# Side-chain changes in a nanobody designed against a bacterial VOC family protein

The target is a bacterial protein of the vicinal oxygen chelate (VOC) family.

Target sequence: MEARFGHVNLVARDWRALAAFYIRVFGCSLVPPERDYQGPELSAGTGVPEAALRGVHLRLPGLGSEGPTLEIYEYAQELDRPPSAANRHGFGHLAFAVPDVEAARSIVLGEGGEPVGDVVTLQTSDGRHVTWAYVTDPEGNILELQSWAPA

The binder is a nanobody of 124 residues, starting from this sequence: QVQLVESGGGLVQPGGSLRLSCVASGFTISSYESISLGWFRQAPGKEREGLSLILGPDPSITSYSDSVKGRFTISRDNAKNTVYLQMNSLKPEDTAVYYCVAFLSYKKNATDYWGQGTQVTVSS

Predicted starting complex, target first:
Amino acid sequence: MEARFGHVNLVARDWRALAAFYIRVFGCSLVPPERDYQGPELSAGTGVPEAALRGVHLRLPGLGSEGPTLEIYEYAQELDRPPSAANRHGFGHLAFAVPDVEAARSIVLGEGGEPVGDVVTLQTSDGRHVTWAYVTDPEGNILELQSWAPA
Amino acid sequence: QVQLVESGGGLVQPGGSLRLSCVASGFTISSYESISLGWFRQAPGKEREGLSLILGPDPSITSYSDSVKGRFTISRDNAKNTVYLQMNSLKPEDTAVYYCVAFLSYKKNATDYWGQGTQVTVSS
């Protein structure tokens, strides 16, 4: 059986504000309709008692209208999480290729994100250079900003 | 009964501008928490392409496809129950039928409504 990448999910404290961040900063676009789910099938499927959620899918940039999405859901019943760290077990980060990592980092920080580390440049084994940095979105999810330069 | 009626299409030269309007009836666009309003287009021989959406009540969220970002602006006038698409810097590739669309999501039900479409032709 073939598989095709569908989406990545973020569970948000404020799905509208978080969706707006990804639209403004990374050029994601809304994928209608807005989701408004509840009921026993949702509760059974998620394992969350009396689950109710709202949210939206965003089309990730650069992969066309049939590309994968970022799904941002806000549950009526929320659980806190530990602070994000690049070396914490679990899903680590999302990466966006950008033309200018320093400029993109400044935009992220200006839109409510936080720095995680410095901007660095490494030479890969094929002679190209990758410049990258880790930041967070406004809810602490780690993002990698990266750009590539030819050898 | 929900109806969407587009207007403002026509013939325009490359680099020109048009403003499309879409008047909604049978519902109030400001009254729904789960409504997305927007614009799609379809060029001859191509699939329907989403262009721009405006989501929710105030504060609203807007998004644009890469093909129109920076050139097109979506807005709405709640008092007139109308959504607009301001199209600037038009190119021959923008030639298409433009459709107004409303996506209503209420509880578990999602319903979409489409206008009849309005032709936009960009040609010298």

The site on the target combines helical residues (Trp15, Arg16, Ala20, Ile23), much of the loop from Gly27 to Glu34, and strand residues Arg35 to Gln38 and Arg54. Numbering is sequential along each chain and follows no antibody scheme.

At the start, binder Leu53, Leu55 and Ile61 in the CDR2 loop together cover target Trp15, Arg16, Leu30, Pro32 and Glu34. In CDR3, Phe103 and Ala110 meet target Pro32 and Pro33.

Every structure and outcome here is predicted, and none rests on measurement. Each step makes one change to the parent, the best design so far.

## 1. Asparagine in place of Gly56

Asparagine in place of Gly56 in CDR2 gives a poorer predicted binder. The glycine only grazes target Arg16, and the variant cannot be placed reliably on the target. The loop may need glycine's small size or backbone freedom, and the parent keeps it.

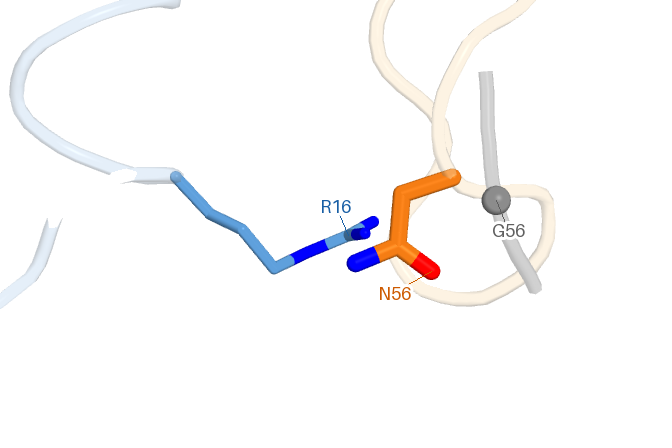
Binder Gly56 (gray) and its asparagine replacement (orange) with target Arg16 (blue), the variant laid onto the parent's pose. Each close-up shows one of several predicted models, with close polar atoms joined by dashes; a bond that most other predictions lack is treated as absent in the text.

## 2. Glycine in place of Lys108

With glycine in place of Lys108 in CDR3, the design is a better predicted binder and becomes the parent. The lysine hardly reaches target Asp36, despite their opposite charges, whereas the glycine forms a hydrogen bond with it, backbone to backbone. Glycine's flexibility probably lets the loop adopt the shape this bond needs.

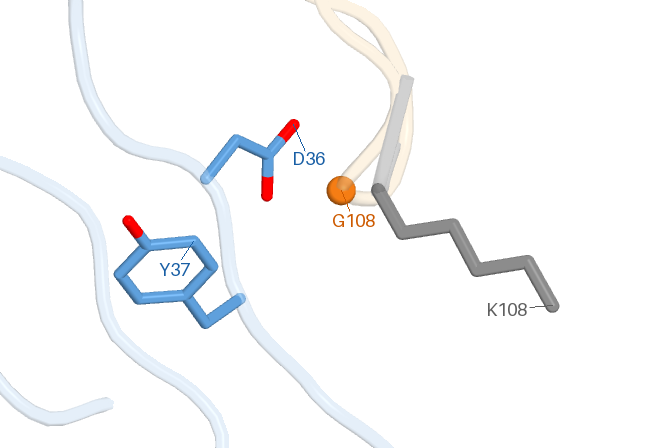
Glycine in place of Lys108, with target Asp36 and Tyr37.

## 3. Lysine in place of Pro57

Lysine in place of Pro57 in CDR2 makes a far better predicted binder and is carried forward. Proline just brushes target Arg16, while lysine lies against it. Binder Leu55 now meets Arg16 too, and binder Glu33 gains a salt bridge to it and a contact with target Arg54.

Lysine and arginine are both positive, but their long side chains can still touch through their hydrocarbon portions. That contact, perhaps with the release of proline's backbone constraint, may help the loops settle around Arg16.

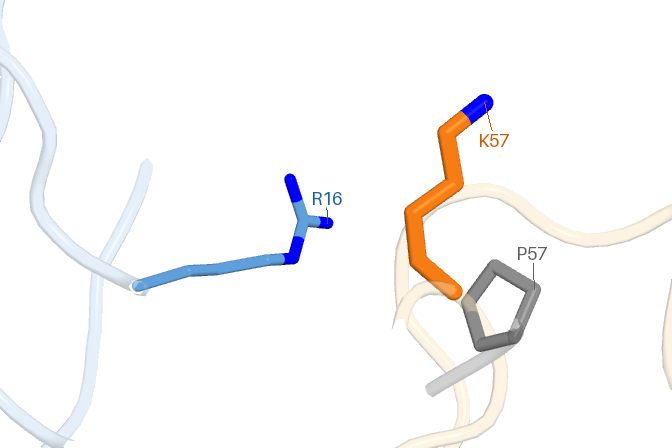
Lysine in place of Pro57, with target Arg16.

## 4. Histidine in place of Ser36

Histidine in place of Ser36 in CDR1 yields a far poorer predicted binder. The serine lightly touches target Pro32 and Glu34, and the variant has no dependable bound arrangement. A ring is probably too bulky for this space.

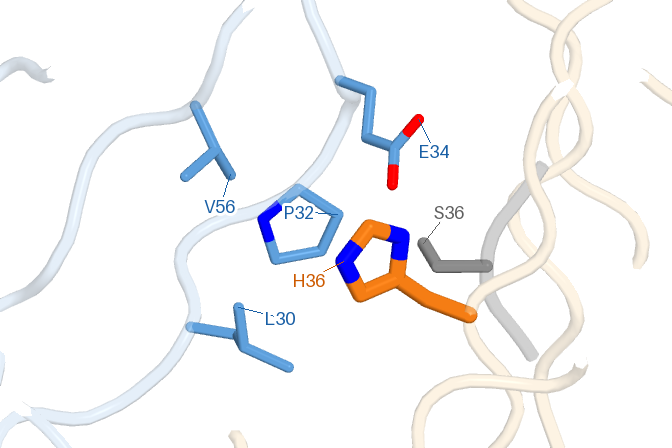
Histidine in place of Ser36, with target Leu30, Pro32, Glu34 and Val56.

## 5. Aspartate in place of Ser34

The design with aspartate in place of Ser34 in CDR1 is a much poorer predicted binder. Serine rests against target Glu34. Aspartate gains a salt bridge to target Arg54, but brings negative charge close to target Glu34 and Asp36. Binder Glu33 also loses its bridge to target Arg16, and binder Ala110 its contact with target Pro33. Repulsion and these losses appear to outweigh the new bridge.

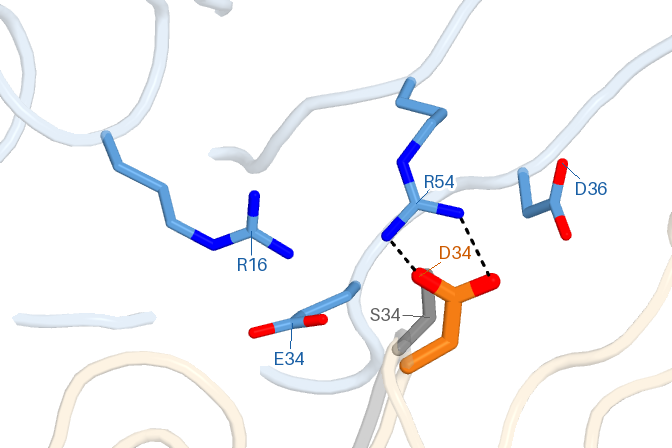
Aspartate in place of Ser34, with target Arg16, Glu34, Asp36 and Arg54.

## 6. Serine in place of Glu33

Serine in place of Glu33 in CDR1 produces a far poorer predicted binder. The backbone hydrogen bond to target Arg16 survives, but the salt bridge and the contact with target Arg54 go. Binder Leu55 also parts from Arg16, and binder Lys107 loses its backbone hydrogen bond to target Asp36. The glutamate's charge and reach seem to support several contacts at once.

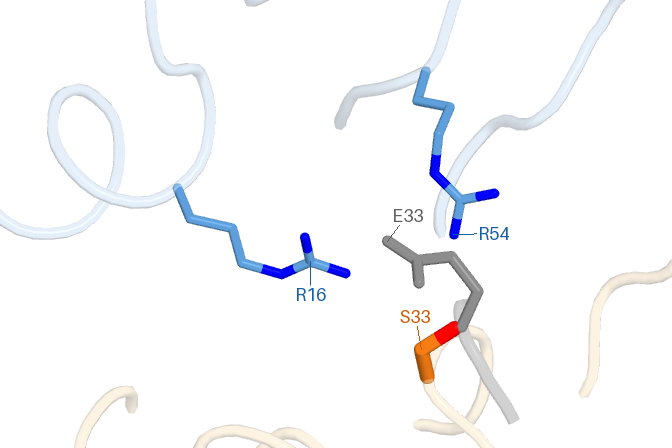
Serine in place of Glu33, with target Arg16 and Arg54.

## 7. Aspartate in place of Ile61

With aspartate in place of Ile61 in CDR2, the nanobody is a far poorer predicted binder. Isoleucine lies along the target helix at Arg16 and Ala20, while the variant's placement is uncertain. Even near an arginine, a short charged group is probably no substitute for this nonpolar contact.

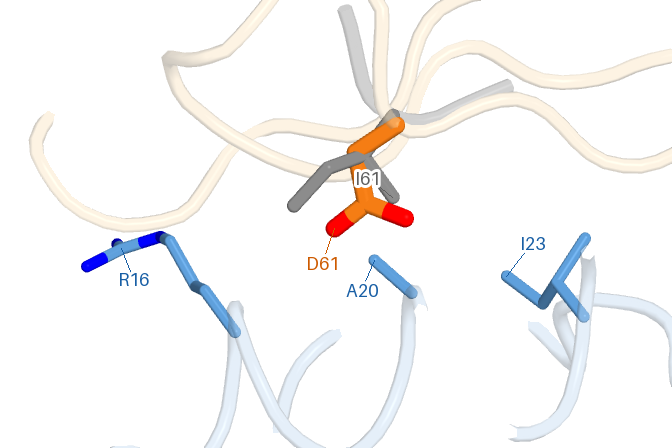
Aspartate in place of Ile61, laid onto the parent's pose, with target Arg16, Ala20 and Ile23.

## 8. Tyrosine in place of Ala110

Tyrosine in place of Ala110 in CDR3 gives a comparable predicted binder, and the parent keeps alanine. Both residues touch target Pro33, and tyrosine also reaches target Tyr37. There seems to be room for a ring here, but an added contact need not improve a design.

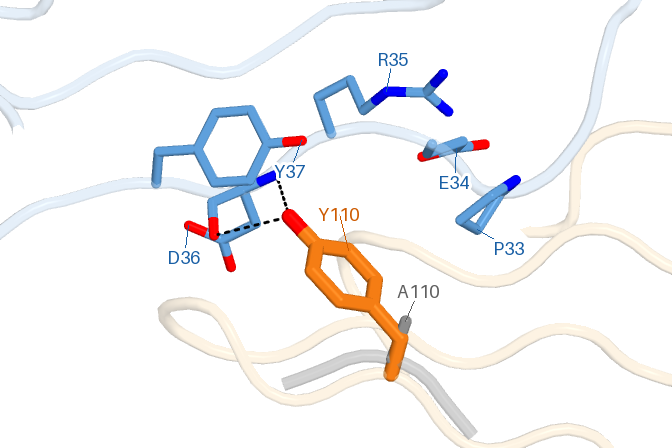
Tyrosine in place of Ala110, with target Pro33 through Tyr37.

## 9. Tryptophan in place of Ser60

Tryptophan in place of Ser60 in CDR2 makes a much poorer predicted binder. Neither residue keeps a lasting contact with the target, and the differences appear in CDR1. Binder Glu33 loses its bridge to target Arg16 and its contact with target Arg54. Binder Ser34 trades its close fit against target Glu34 for hydrogen bonds to Glu34 and Arg54. The large ring may act indirectly, by shifting the loops.

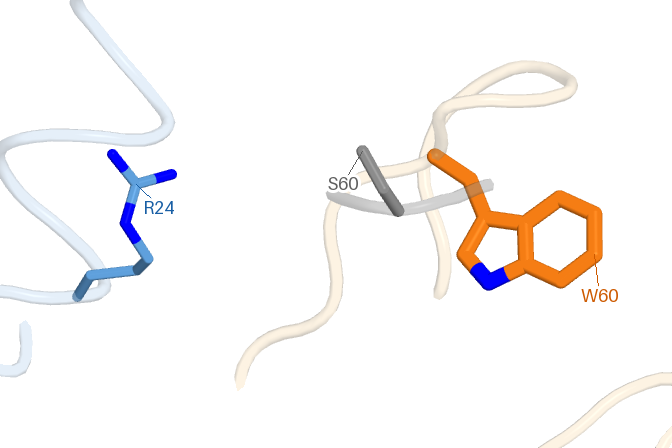
Tryptophan in place of Ser60, with target Arg24.

## 10. Aspartate in place of Glu33

The variant with aspartate in place of Glu33 is a poorer predicted binder. It keeps the backbone hydrogen bond to target Arg16, but its salt bridge moves to target Arg54, and binder Ser34 no longer rests against target Glu34. The setback is smaller than with serine, suggesting that negative charge helps and that glutamate's extra length delivers it to Arg16.

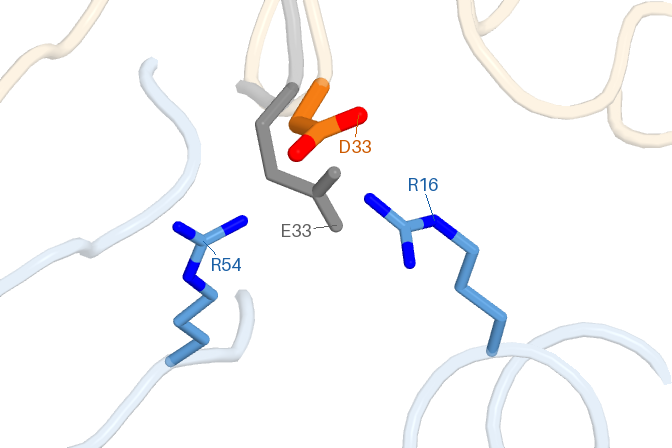
Aspartate in place of Glu33, with target Arg16 and Arg54.

## 11. Tryptophan in place of Leu55

Tryptophan in place of Leu55 in CDR2 results in a far poorer predicted binder. Leucine nestles among target Trp15, Arg16 and Leu30, whereas the variant finds no convincing fit. Both side chains are hydrophobic, so size and shape are the likely problem.

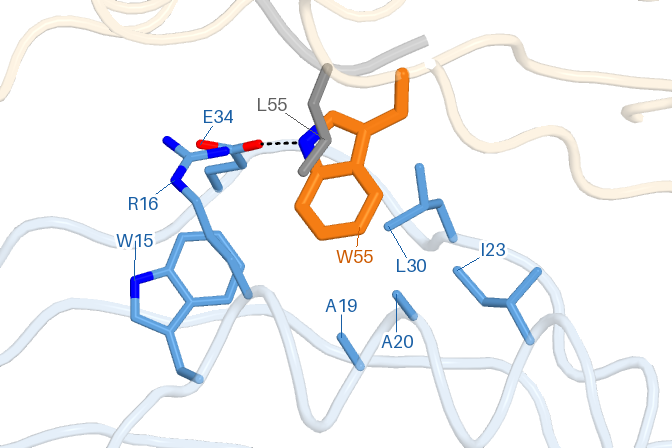
Tryptophan in place of Leu55, with target residues including Trp15, Arg16 and Leu30.

## 12. Tyrosine in place of Phe103

With tyrosine in place of Phe103 in CDR3, the design is a much poorer predicted binder. Either ring sits against target Pro32 and Pro33, so the local contacts do not explain the drop. Elsewhere, binder Ser34 loses its contact with target Glu34, and binder Lys107 its hydrogen bond to target Asp36. Accommodating the added hydroxyl may displace these residues.

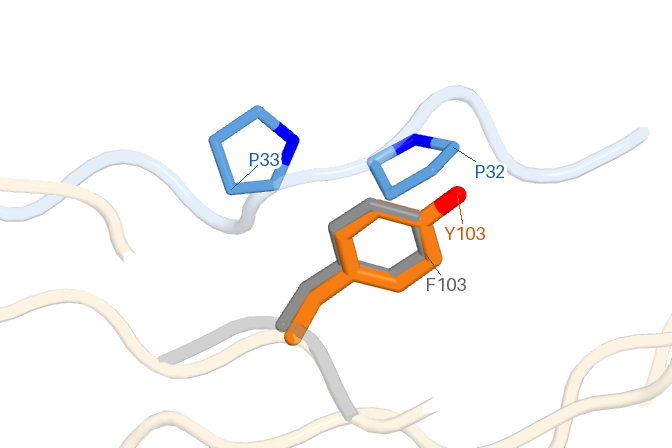
Tyrosine in place of Phe103, with target Pro32 and Pro33.

## 13. Glycine in place of Lys57

Glycine in place of Lys57 gives a poorer predicted binder. Like the earlier proline, glycine scarcely meets target Arg16. Binder Leu55 loses Arg16, binder Glu33 switches its salt bridge to target Arg54, and binder Ser34 leaves target Glu34 for a hydrogen bond to Arg54. This suggests that the lysine side chain itself contributes, beyond the removal of proline.

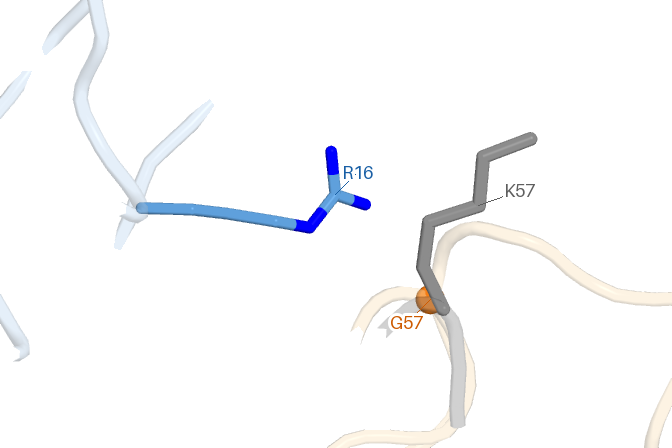
Glycine in place of Lys57, with target Arg16.

## 14. Lysine in place of Leu55

Lysine in place of Leu55 leaves the nanobody a far poorer predicted binder, with no trustworthy position on the target. In leucine's spot, lysine would bring positive charge beside target Arg16 and the nonpolar Trp15 and Leu30. Taken with the tryptophan result, this points to a need for a medium-sized hydrophobic residue.

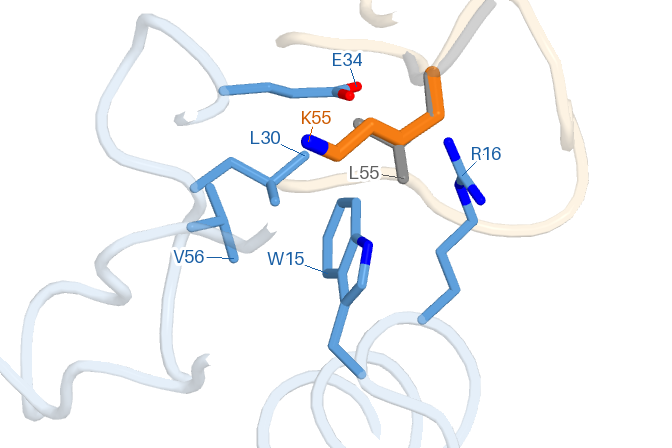
Lysine in place of Leu55, laid onto the parent's pose, with target Trp15, Arg16, Leu30, Glu34 and Val56.

## 15. Isoleucine in place of Tyr32

Isoleucine in place of Tyr32 in CDR1 makes a better predicted binder and is kept. Neither residue touches the target consistently, so the contacts leave this gain unexplained.

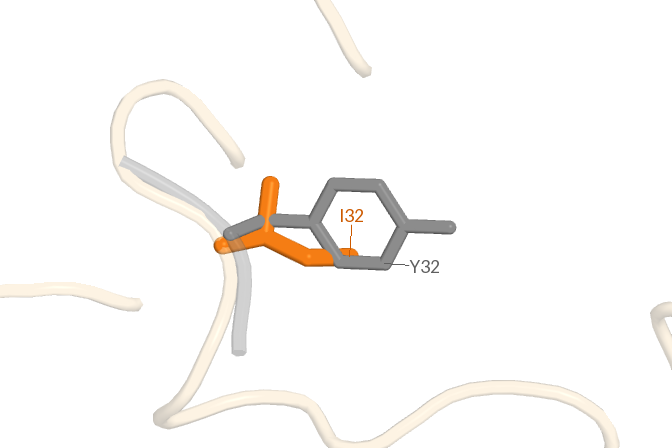
Isoleucine in place of Tyr32, with no target residue near enough to draw.

## The best design and what the target asks of a binder

The highest-ranked design has isoleucine in place of Tyr32, lysine in place of Pro57 and glycine in place of Lys108. It is a far better predicted binder than the start, with a confidently modelled interface.

Final sequence: QVQLVESGGGLVQPGGSLRLSCVASGFTISSIESISLGWFRQAPGKEREGLSLILGKDPSITSYSDSVKGRFTISRDNAKNTVYLQMNSLKPEDTAVYYCVAFLSYKGNATDYWGQGTQVTVSS

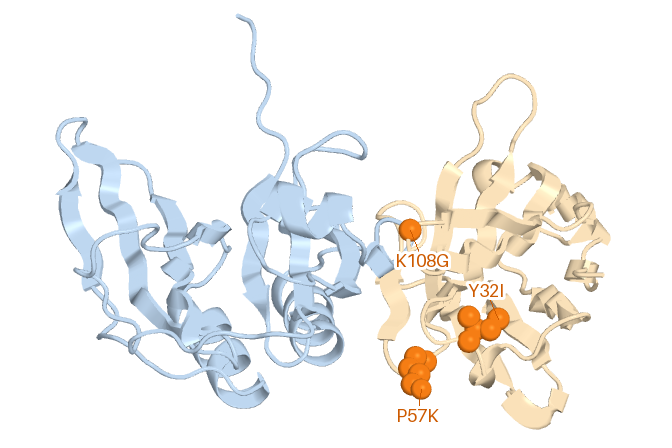
The final complex, with the target pale blue, the binder pale orange and the side chains that differ from the start as orange spheres.

The predictions favor a binder that surrounds target Arg16, with glutamate at position 33 for the salt bridge, the long lysine at 57, and nonpolar leucine at 55 and isoleucine at 61.

Along the target's loop and strand, they favor phenylalanine at binder position 103 against Pro32 and Pro33, and glycine at 108 for backbone pairing with Asp36. Binder Leu53, Ser63, Ser105 and Lys107 also carry the modelled interface, through nonpolar contact or hydrogen bonds, though no step varies them.

Small residues are preferred at binder positions 34, 36, 56 and 60, on the evidence of one alternative each, while 110 accepts alanine or tyrosine. The predictions argue against negative charge at 34 or 61, positive charge at 55, bulky rings at 36, 55 or 60, and an added hydroxyl at 103. Every variant that gives up the salt bridge to target Arg16 for one to Arg54 is a poorer predicted binder.